Target: a bacterial NIPSNAP family protein, with sequence MIYELRIYTCKPGSVNKVLQMWRERGRAMLEPYFGMVGQWVGESGTCNQIYTLWAFKDLNHRQEARQALLKHPGFAEYLEECRQHYVTQEAVFLSPTELSPLK

Starting minibinder: HKSLAEIDGEEFVKLLYEAQKENKSKGITALYLLAKALLAKFGYNPDKAQIRVTMRDGLVTAIRITVAGEEYTIRFSKEEAERLKPFSEDFH

Modelled complex:
């Protein structure tokens, strides 16, 4: 498995709006293609951050899943609305160690 | 004594598009794989590095590489970021 950590820095006051959009629209669009391991809000450090950890079989699987997502009805509109609330987005790919419960 | 610090945004974009002639990777994956290749080229173990891609307003603005206790940041000008538009993934 390979993992991708997405880190969103939201505009001040936008975290709850972004989470609402995910709950109401985003989860249904992404869930068929992407496997969420977890989603967290930052409790300390940089303010207004949302962390989402995704799992993929490999990078080929990720590429196929993303291509399918880009064709999903309504996704482009959803993305455009979400973009209004972000300051930055960061992406980090992660491989599990031997010690990880998730492999 | 060349180092990863000598790779600027212009050279990264140039190398990326040269790699694309032989590799069908898309989006952030292409950026990640090139960064790993550069790490290996300069004698680092890519599996012991953290690679972070930063996006702002739908454009890739920086790639930050942390390895061997050092941090290297490749920052892209607006023109360079526009050339990277096909590799941006500003959602998940």
């Amino acid at each position: 498995m390979i993992y991708e950590l997405r880190i969103y820095t939201c505009k001040p006051g936008s975290v709850n709006k972004v989470l609402q959009m995910w709950r109401e629209r985003g989860r249904a669009m992404l869930e068929p293609y992407f496997g969420m391991v977890g989603q967290w809000v930052g409790e300390s450090g940089t303010c207004n951050q949302i962390y989402t950890l995704w799992a993929f079989k490999d990078l080929n699987h990720r590429q196929e899943a993303r291509q399918a997502l880009l064709k999903h009805p309504g996704f482009a509109e959803y993305l455009e609305e979400c973009r209004q609330h972000y300051v930055t987005q960061e992406a980090v790919f992660l491989s599990p160690t031997e010690l990880s419960p998730l492999k | 004594h060349k180092s990863l610090a000598e790779i600027d945004g212009e050279e990264f974009v140039k190398l990326l598009y040269e790699a694309q002639k032989e590799n069908k990777s898309k989006g952030i994956t292409a950026l990640y794989l090139l960064a790993k290749a550069l790490l290996a080229k300069f004698g680092y173990n890519p599996d012991k590095a953290q690679i972070r891609v930063t996006m702002r307003d739908g454009l890739v603005t920086a790639i930050r590489i942390t390895v061997a206790g050092e941090e290297y940041t490749i920052r892209f000008s607006k023109e360079e970021a526009e050339r990277l538009k096909p590799f941006s993934e500003d959602f998940h």

All structures here are computed, so every effect on binding is a prediction, not a measurement.

## Design 1

Q: With the starting binder as the baseline, what does E89N/H92V do?

A: It gives a predicted loss. Binder E89 forms salt bridges with target R62 and R66 and a backbone hydrogen bond to R6, whereas neutral N89 only grazes R66. Binder V92 keeps a backbone bond to target Y8 and meets L30, but gives up the histidine's contacts with R6, F34 and W54. Either loop swap could be responsible.

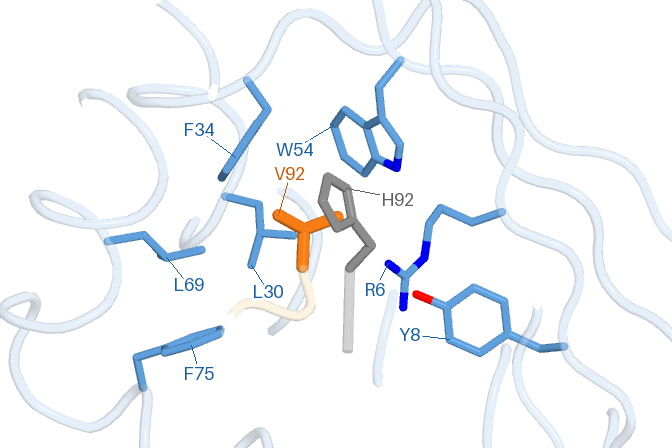
H92V, with the old side chain in gray, the new one in orange, and target residues including R6, Y8, L30 and W54 in blue. Each close-up shows one of several predicted models, with close polar atoms joined by dashes; some don't hold up in repeat predictions, and the text doesn't count them.

## Design 2

Q: How does E89Q/H92N fare at the same positions?

A: The modelled interaction gets weaker. Binder Q89 has glutamate's length without its charge, and the salt bridges vanish. Binder N92 leaves target Y8 for R66 and L79, while binder D90 switches from target R83 to R62. The tail rearranges, possibly for want of an acid at binder position 89.

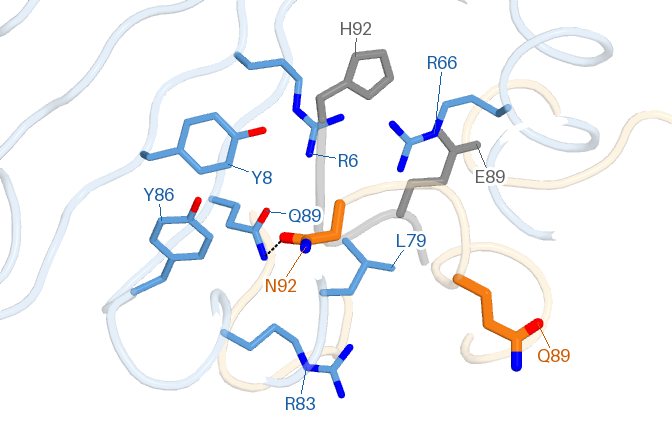
E89Q/H92N near target Y8, R66, L79 and R83, with the old binder laid onto the new pose.

## Design 3

Q: What follows from M55W in the binder's first strand?

A: This swap is expected to hurt. The backbone pairing with target Q89 survives, and the large indole reaches target E90 and A91 as well. The binder's tail also gains contacts, so the contacts alone do not explain the loss.

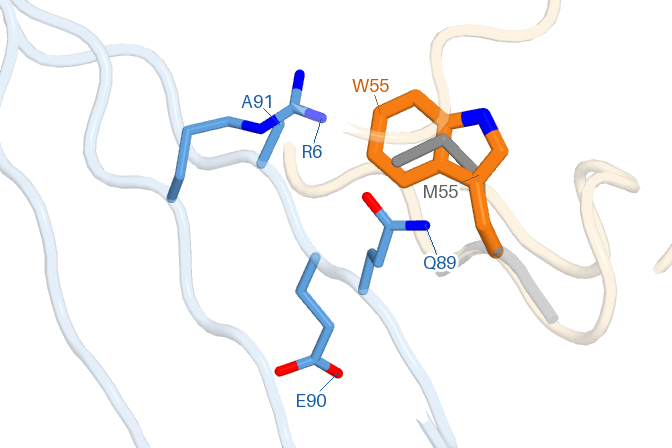
M55W beside target Q89, E90 and A91.

## Design 4

Q: What happens when neighboring strand residues change in T54E/M55T?

A: The pair is predicted to be severely damaging, and no reliable bound arrangement emerges. In the baseline, binder T54 hydrogen-bonds to target E90, and binder M55 lies against target Q89. A glutamate might repel target E90, and a short threonine might cover less surface than methionine, but neither effect is isolated.

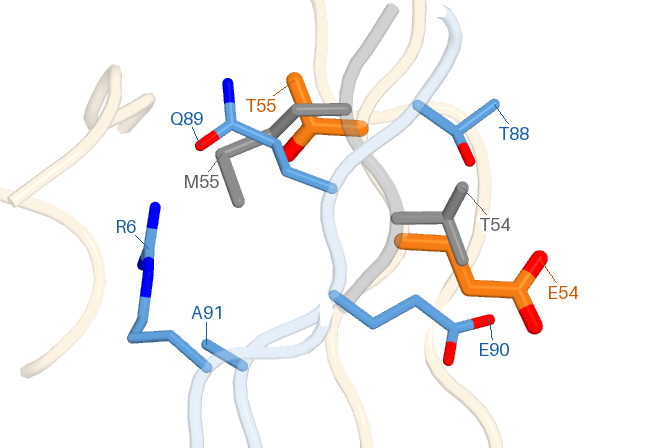
T54E/M55T with target T88, Q89, E90 and A91.

## Design 5

Q: How does R52F/H92M compare with the baseline?

A: It is predicted to be tolerated, with no clear gain, and is not kept. Binder F52 still touches target V92 but lacks the arginine's salt bridge to E90, suggesting that this bridge is dispensable. Binder M92 retains the backbone bond to target Y8 and settles against Y8, V18 and W22. These nonpolar contacts may offset those lost.

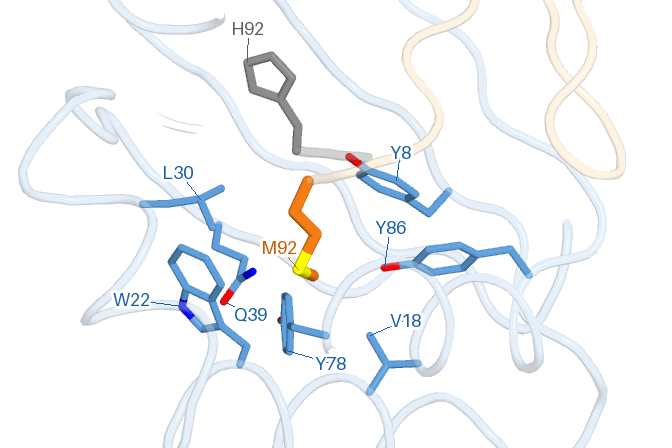
H92M among target Y8, V18 and W22.

## Design 6

Q: What if both positions become acidic, in R52E/H92E?

A: This is expected to reduce affinity. Binder E52 puts a negative charge beside target E90, turning attraction into likely repulsion, and binder T54 loses its hydrogen bond to that residue. Binder E92 gains a salt bridge to target R62 but also sits near the acidic E4. Either like-charge encounter could contribute.

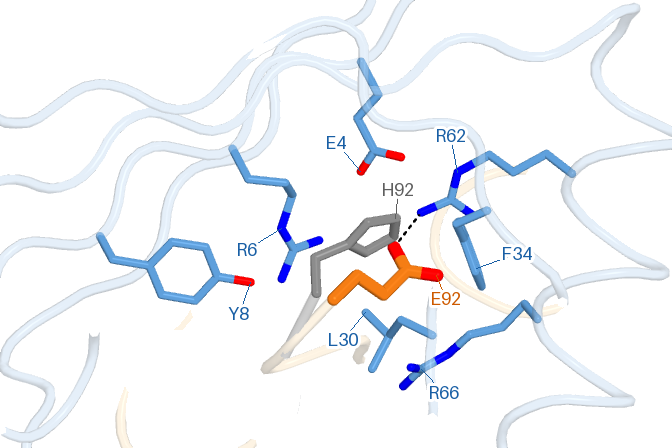
H92E with target E4, Y8, F34 and R62.

## Design 7

Q: What is the effect of R52M/E89N?

A: The result is a predicted loss. Binder M52 stays against target E90 and V92 without a salt bridge, and binder N89 makes only a backbone hydrogen bond to target R66. Binder D90 abandons target R83 for R62 and R66, coming close to E4. As in Design 2, those arginines seem to recruit another acid once the glutamate is gone.

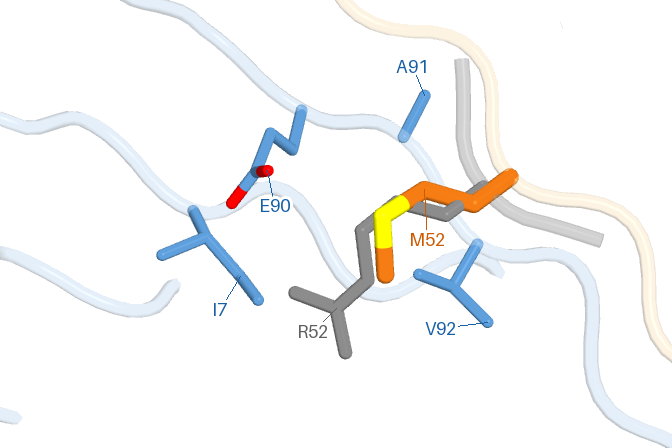
R52M next to target E90 and V92.

## Design 8

Q: What comes of pairing a helix swap with a strand swap in I28L/R52V?

A: A predicted gain makes this the new baseline. Binder I28 rests against target F93, while L28 only brushes target E4, R6, R62 and A91. Binder V52 keeps contact with target E90 and V92, though the salt bridge and binder T54's hydrogen bond disappear. Valine's preference for strands may help, as may binder E89 no longer sitting near target E4, but neither swap can take sole credit.

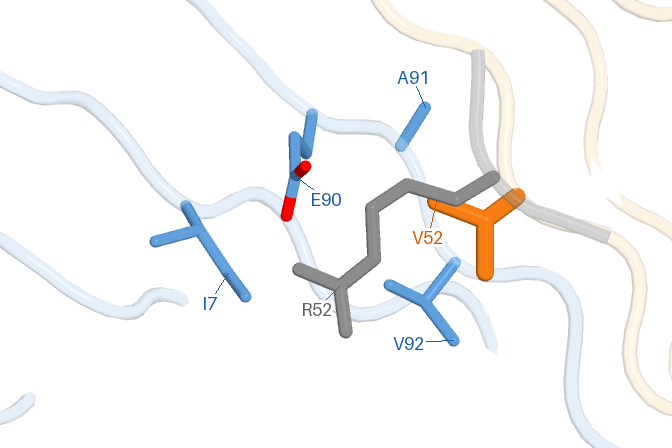
R52V next to target E90 and V92.

## Design 9

Q: How does K36W in the binder's second helix affect binding?

A: The modelled interaction is about as strong as before, and the baseline stays. Binder K36 has no lasting target contact, while W36 meets target F93. Backbone hydrogen bonds from binder K24 to target Q63 and from binder D90 to target Q89 are lost, perhaps cancelling the aromatic contact's benefit.

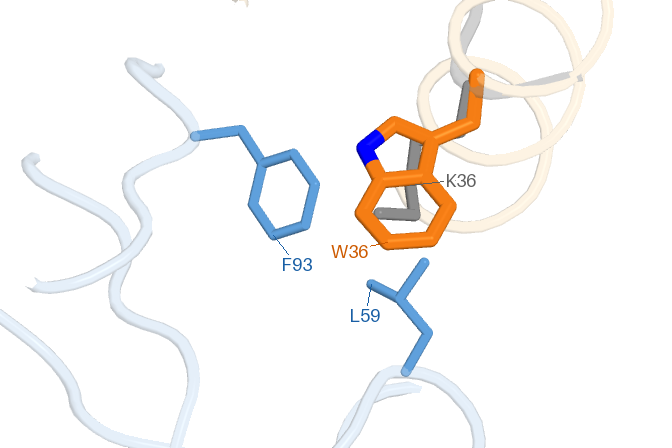
K36W near target L59 and F93.

## Design 10

Q: What does T29S/D90T do?

A: It is expected to hurt. Binder T29 touches target L59 and hydrogen-bonds to R62, but the smaller serine scarcely reaches either. Binder T90 meets target L79, giving up the aspartate's salt bridge to R83 and backbone bond to Q89. Both swaps remove polar links, so the cost may be shared.

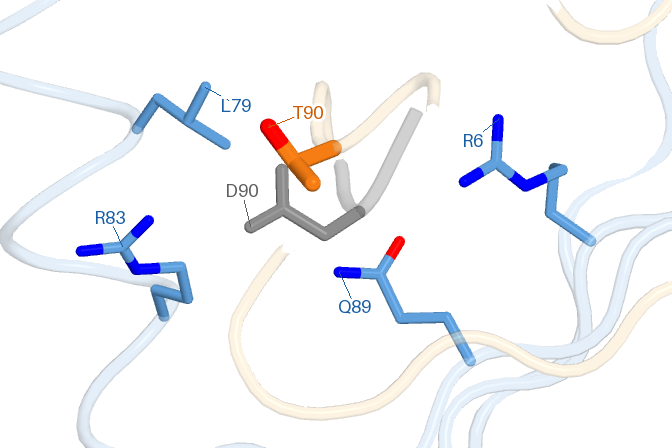
D90T with target L79, R83 and Q89.

## Design 11

Q: And what about T29N alone?

A: This swap is expected to enhance affinity and joins the baseline. Binder N29 preserves the contact with target L59 and the hydrogen bond to R62, and adds a hydrogen bond to the L59 backbone. Its amide can both donate and accept, which probably suits this site. Binder Q50 and H92 lose their packing against target V92 and W54, respectively.

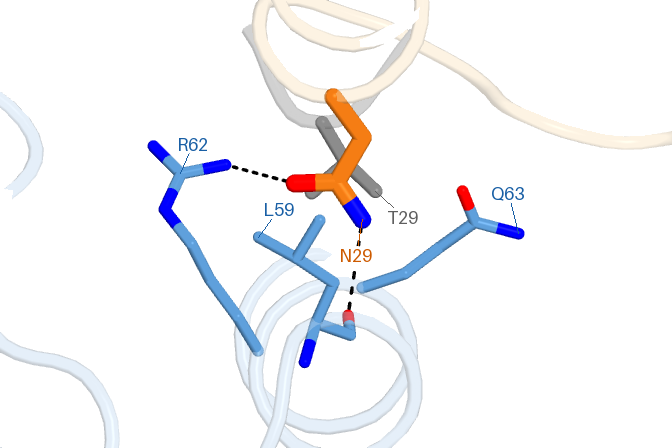
T29N beside target L59, R62 and Q63.

## Design 12

Q: How does A35V/H92N fare?

A: It is predicted to be damaging. Binder position 35 makes no lasting target contact with either side chain. Binder H92 now has backbone hydrogen bonds to target Y8 and W54, which the asparagine trades for contact with L79. That shift may be costly, although valine could also disturb the binder's own helix.

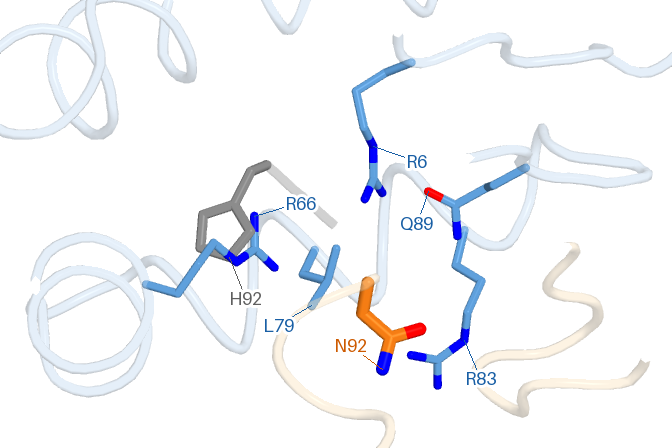
H92N near target R66, L79 and R83, with the old binder laid onto the new pose.

## Design 13

Q: What results from K26H/V53I?

A: The pair is predicted to be tolerated but brings no clear advantage, so it is not carried forward. Binder H26 keeps the lysine's backbone bond and contact with target Q63 and also reaches Q67. Binder I53 pairs with target A91 just as valine does. These backbone bonds need no particular side chain, which may explain the tolerance.

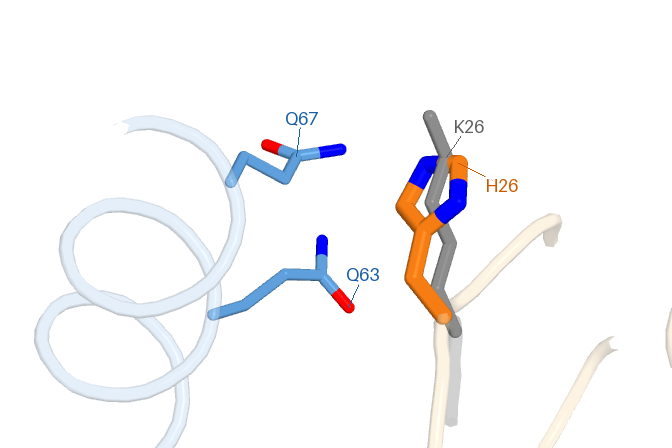
K26H beside target Q63 and Q67.

## Design 14

Q: What happens with Y32Q/M55W?

A: There is a large predicted loss, and the binder cannot be placed on the target with confidence. Binder Y32 normally covers target L59 and F93, a nonpolar patch that glutamine probably suits poorly. M55W, which replaces the methionine lying against target Q89, is already unfavorable alone in Design 3, so both swaps may contribute.

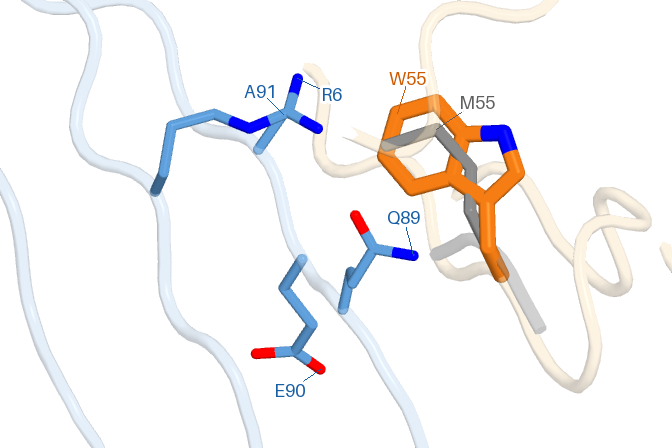
M55W with target R6, Q89, E90 and A91.

## Design 15

Q: How does the interface respond to N29G/E89M?

A: The modelled interaction gets much weaker. Binder G29 has no side chain to hydrogen-bond with target L59 and R62, and glycine may also loosen the helix. Binder M89 cannot form salt bridges and only skims target R66. Target R62 thus loses partners in both the helix and the tail, which may account for the size of the effect.

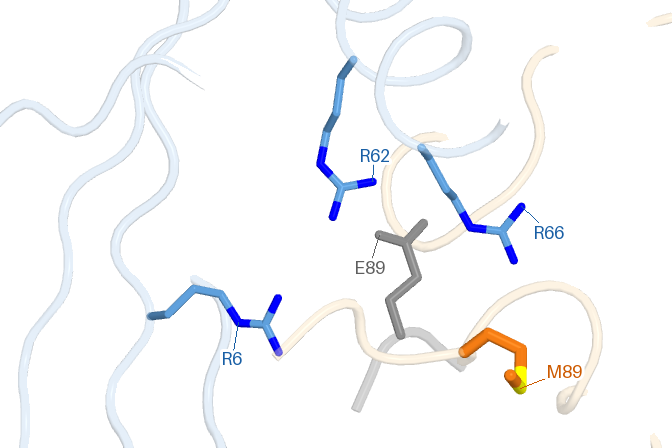
E89M near target R6, R62 and R66.

## Design 16

Q: What does a positive charge in the strand, V53R, do?

A: It is expected to reduce affinity. Binder R53 retains the backbone pairing with target A91 and gains a salt bridge to E4, but approaches the positive R6 and R62. Repulsion plausibly outweighs the new bridge. Binder K24 and K26 also lose their hold on target Q63.

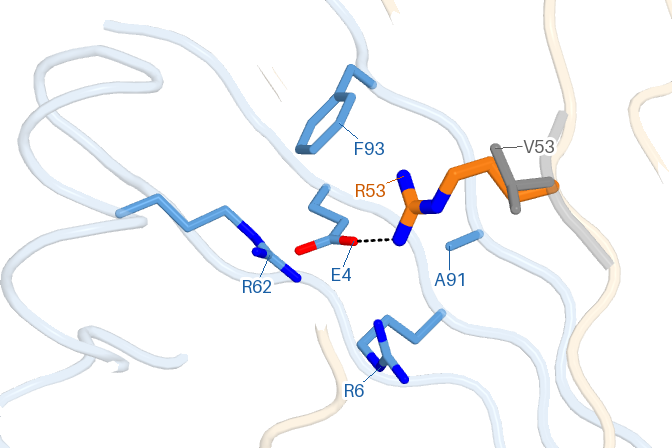
V53R among target E4, R6, R62 and A91.

## Design 17

Q: How does Y32H/H92N compare with the baseline?

A: It is predicted to be advantageous, and both swaps are kept. Binder H32 keeps a ring against target F93 but leaves L59. Binder N92 holds the backbone bond to target Y8 and drops the one to W54. Fewer contacts do not readily explain a gain. Here the asparagine stays with target Y8, unlike in Designs 2 and 12, so its effect may depend on the accompanying swaps.

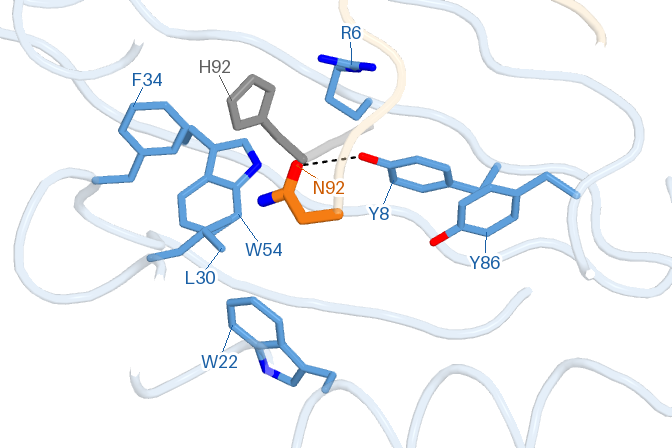
H92N with target R6, Y8, F34 and W54.

## Design 18

Q: What follows from T54N?

A: A predicted loss leaves the baseline in place. Binder T54 sits against target E90, while the asparagine makes only glancing contact with Q89 and E90. Threonine's branched side chain favors strands, so the swap may sacrifice both packing and strand shape.

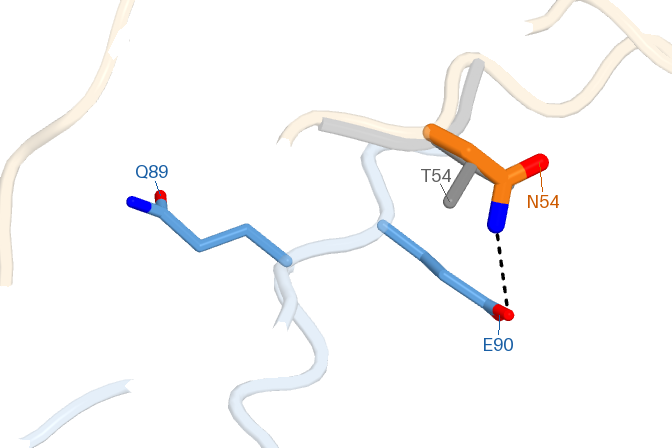
T54N beside target Q89 and E90.

## Design 19

Q: What is the effect of D90L in the binder's tail?

A: It is expected to hurt greatly and is not kept. The salt bridge to target R83 disappears, and binder L90 moves against target R66, making backbone bonds to R62 and R66. Binder N92 also leaves target Y8 for R66. This lone swap suggests that the aspartate helps position the tail.

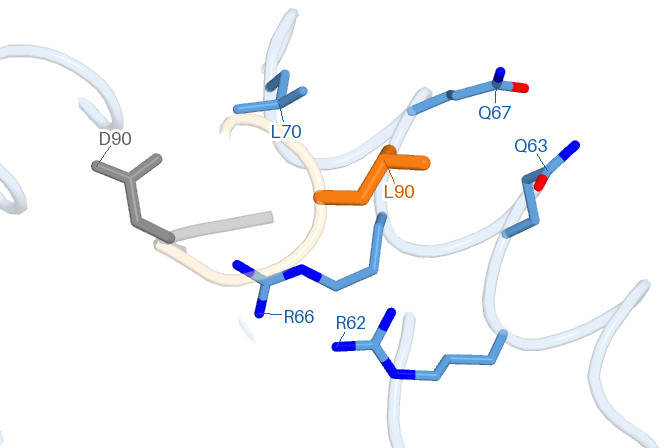
D90L near target R62, R66 and L70, with the old binder laid onto the new pose.

## What the target favors

The best design overall is Design 17, which carries I28L/T29N/Y32H/R52V/H92N and shows a large predicted gain over the start.

Its sequence: HKSLAEIDGEEFVKLLYEAQKENKSKGLNALHLLAKALLAKFGYNPDKAQIVVTMRDGLVTAIRITVAGEEYTIRFSKEEAERLKPFSEDFN

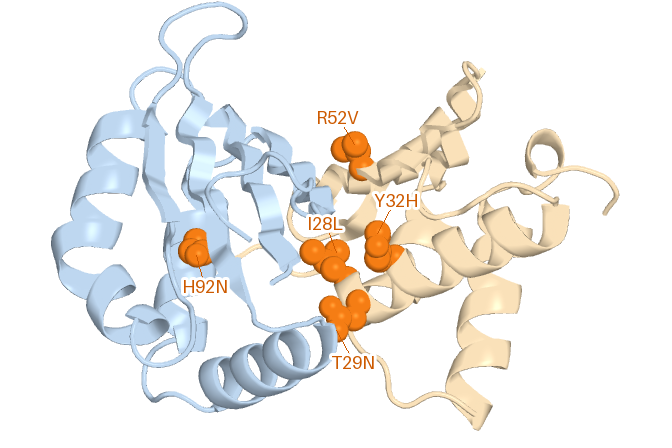
The final complex, with the target in pale blue, the binder in pale orange, and side chains that differ from the start as orange spheres.

In the binder's tail, the predictions favor acids: E89 facing target R62 and R66, and D90 facing target R83. Every design that removes either fares worse, although only D90 is tested alone. Binder F91 supplies nonpolar contact with target L30 and F75. Binder position 92 can accept histidine, methionine or asparagine, depending on context. Its backbone bond to target Y8 persists in the favored designs but does not ensure a gain.

Along the binder's strand, the predictions favor backbone pairing of V53 and M55 with target A91 and Q89. Compact, branched side chains suit binder positions 52 to 54, and methionine is preferred to tryptophan at 55. A salt bridge to target E90 appears optional. Acids beside that residue and arginine at binder position 53 are best avoided.

Around the binder's helix, the predictions favor an amide at position 29 to hydrogen-bond with target L59 and R62. The best design also places L28 and a ring at position 32 against target F93, while the backbone of binder K24 and K26 holds target Q63. Extra bulk or extra contacts alone do not reliably improve predicted affinity.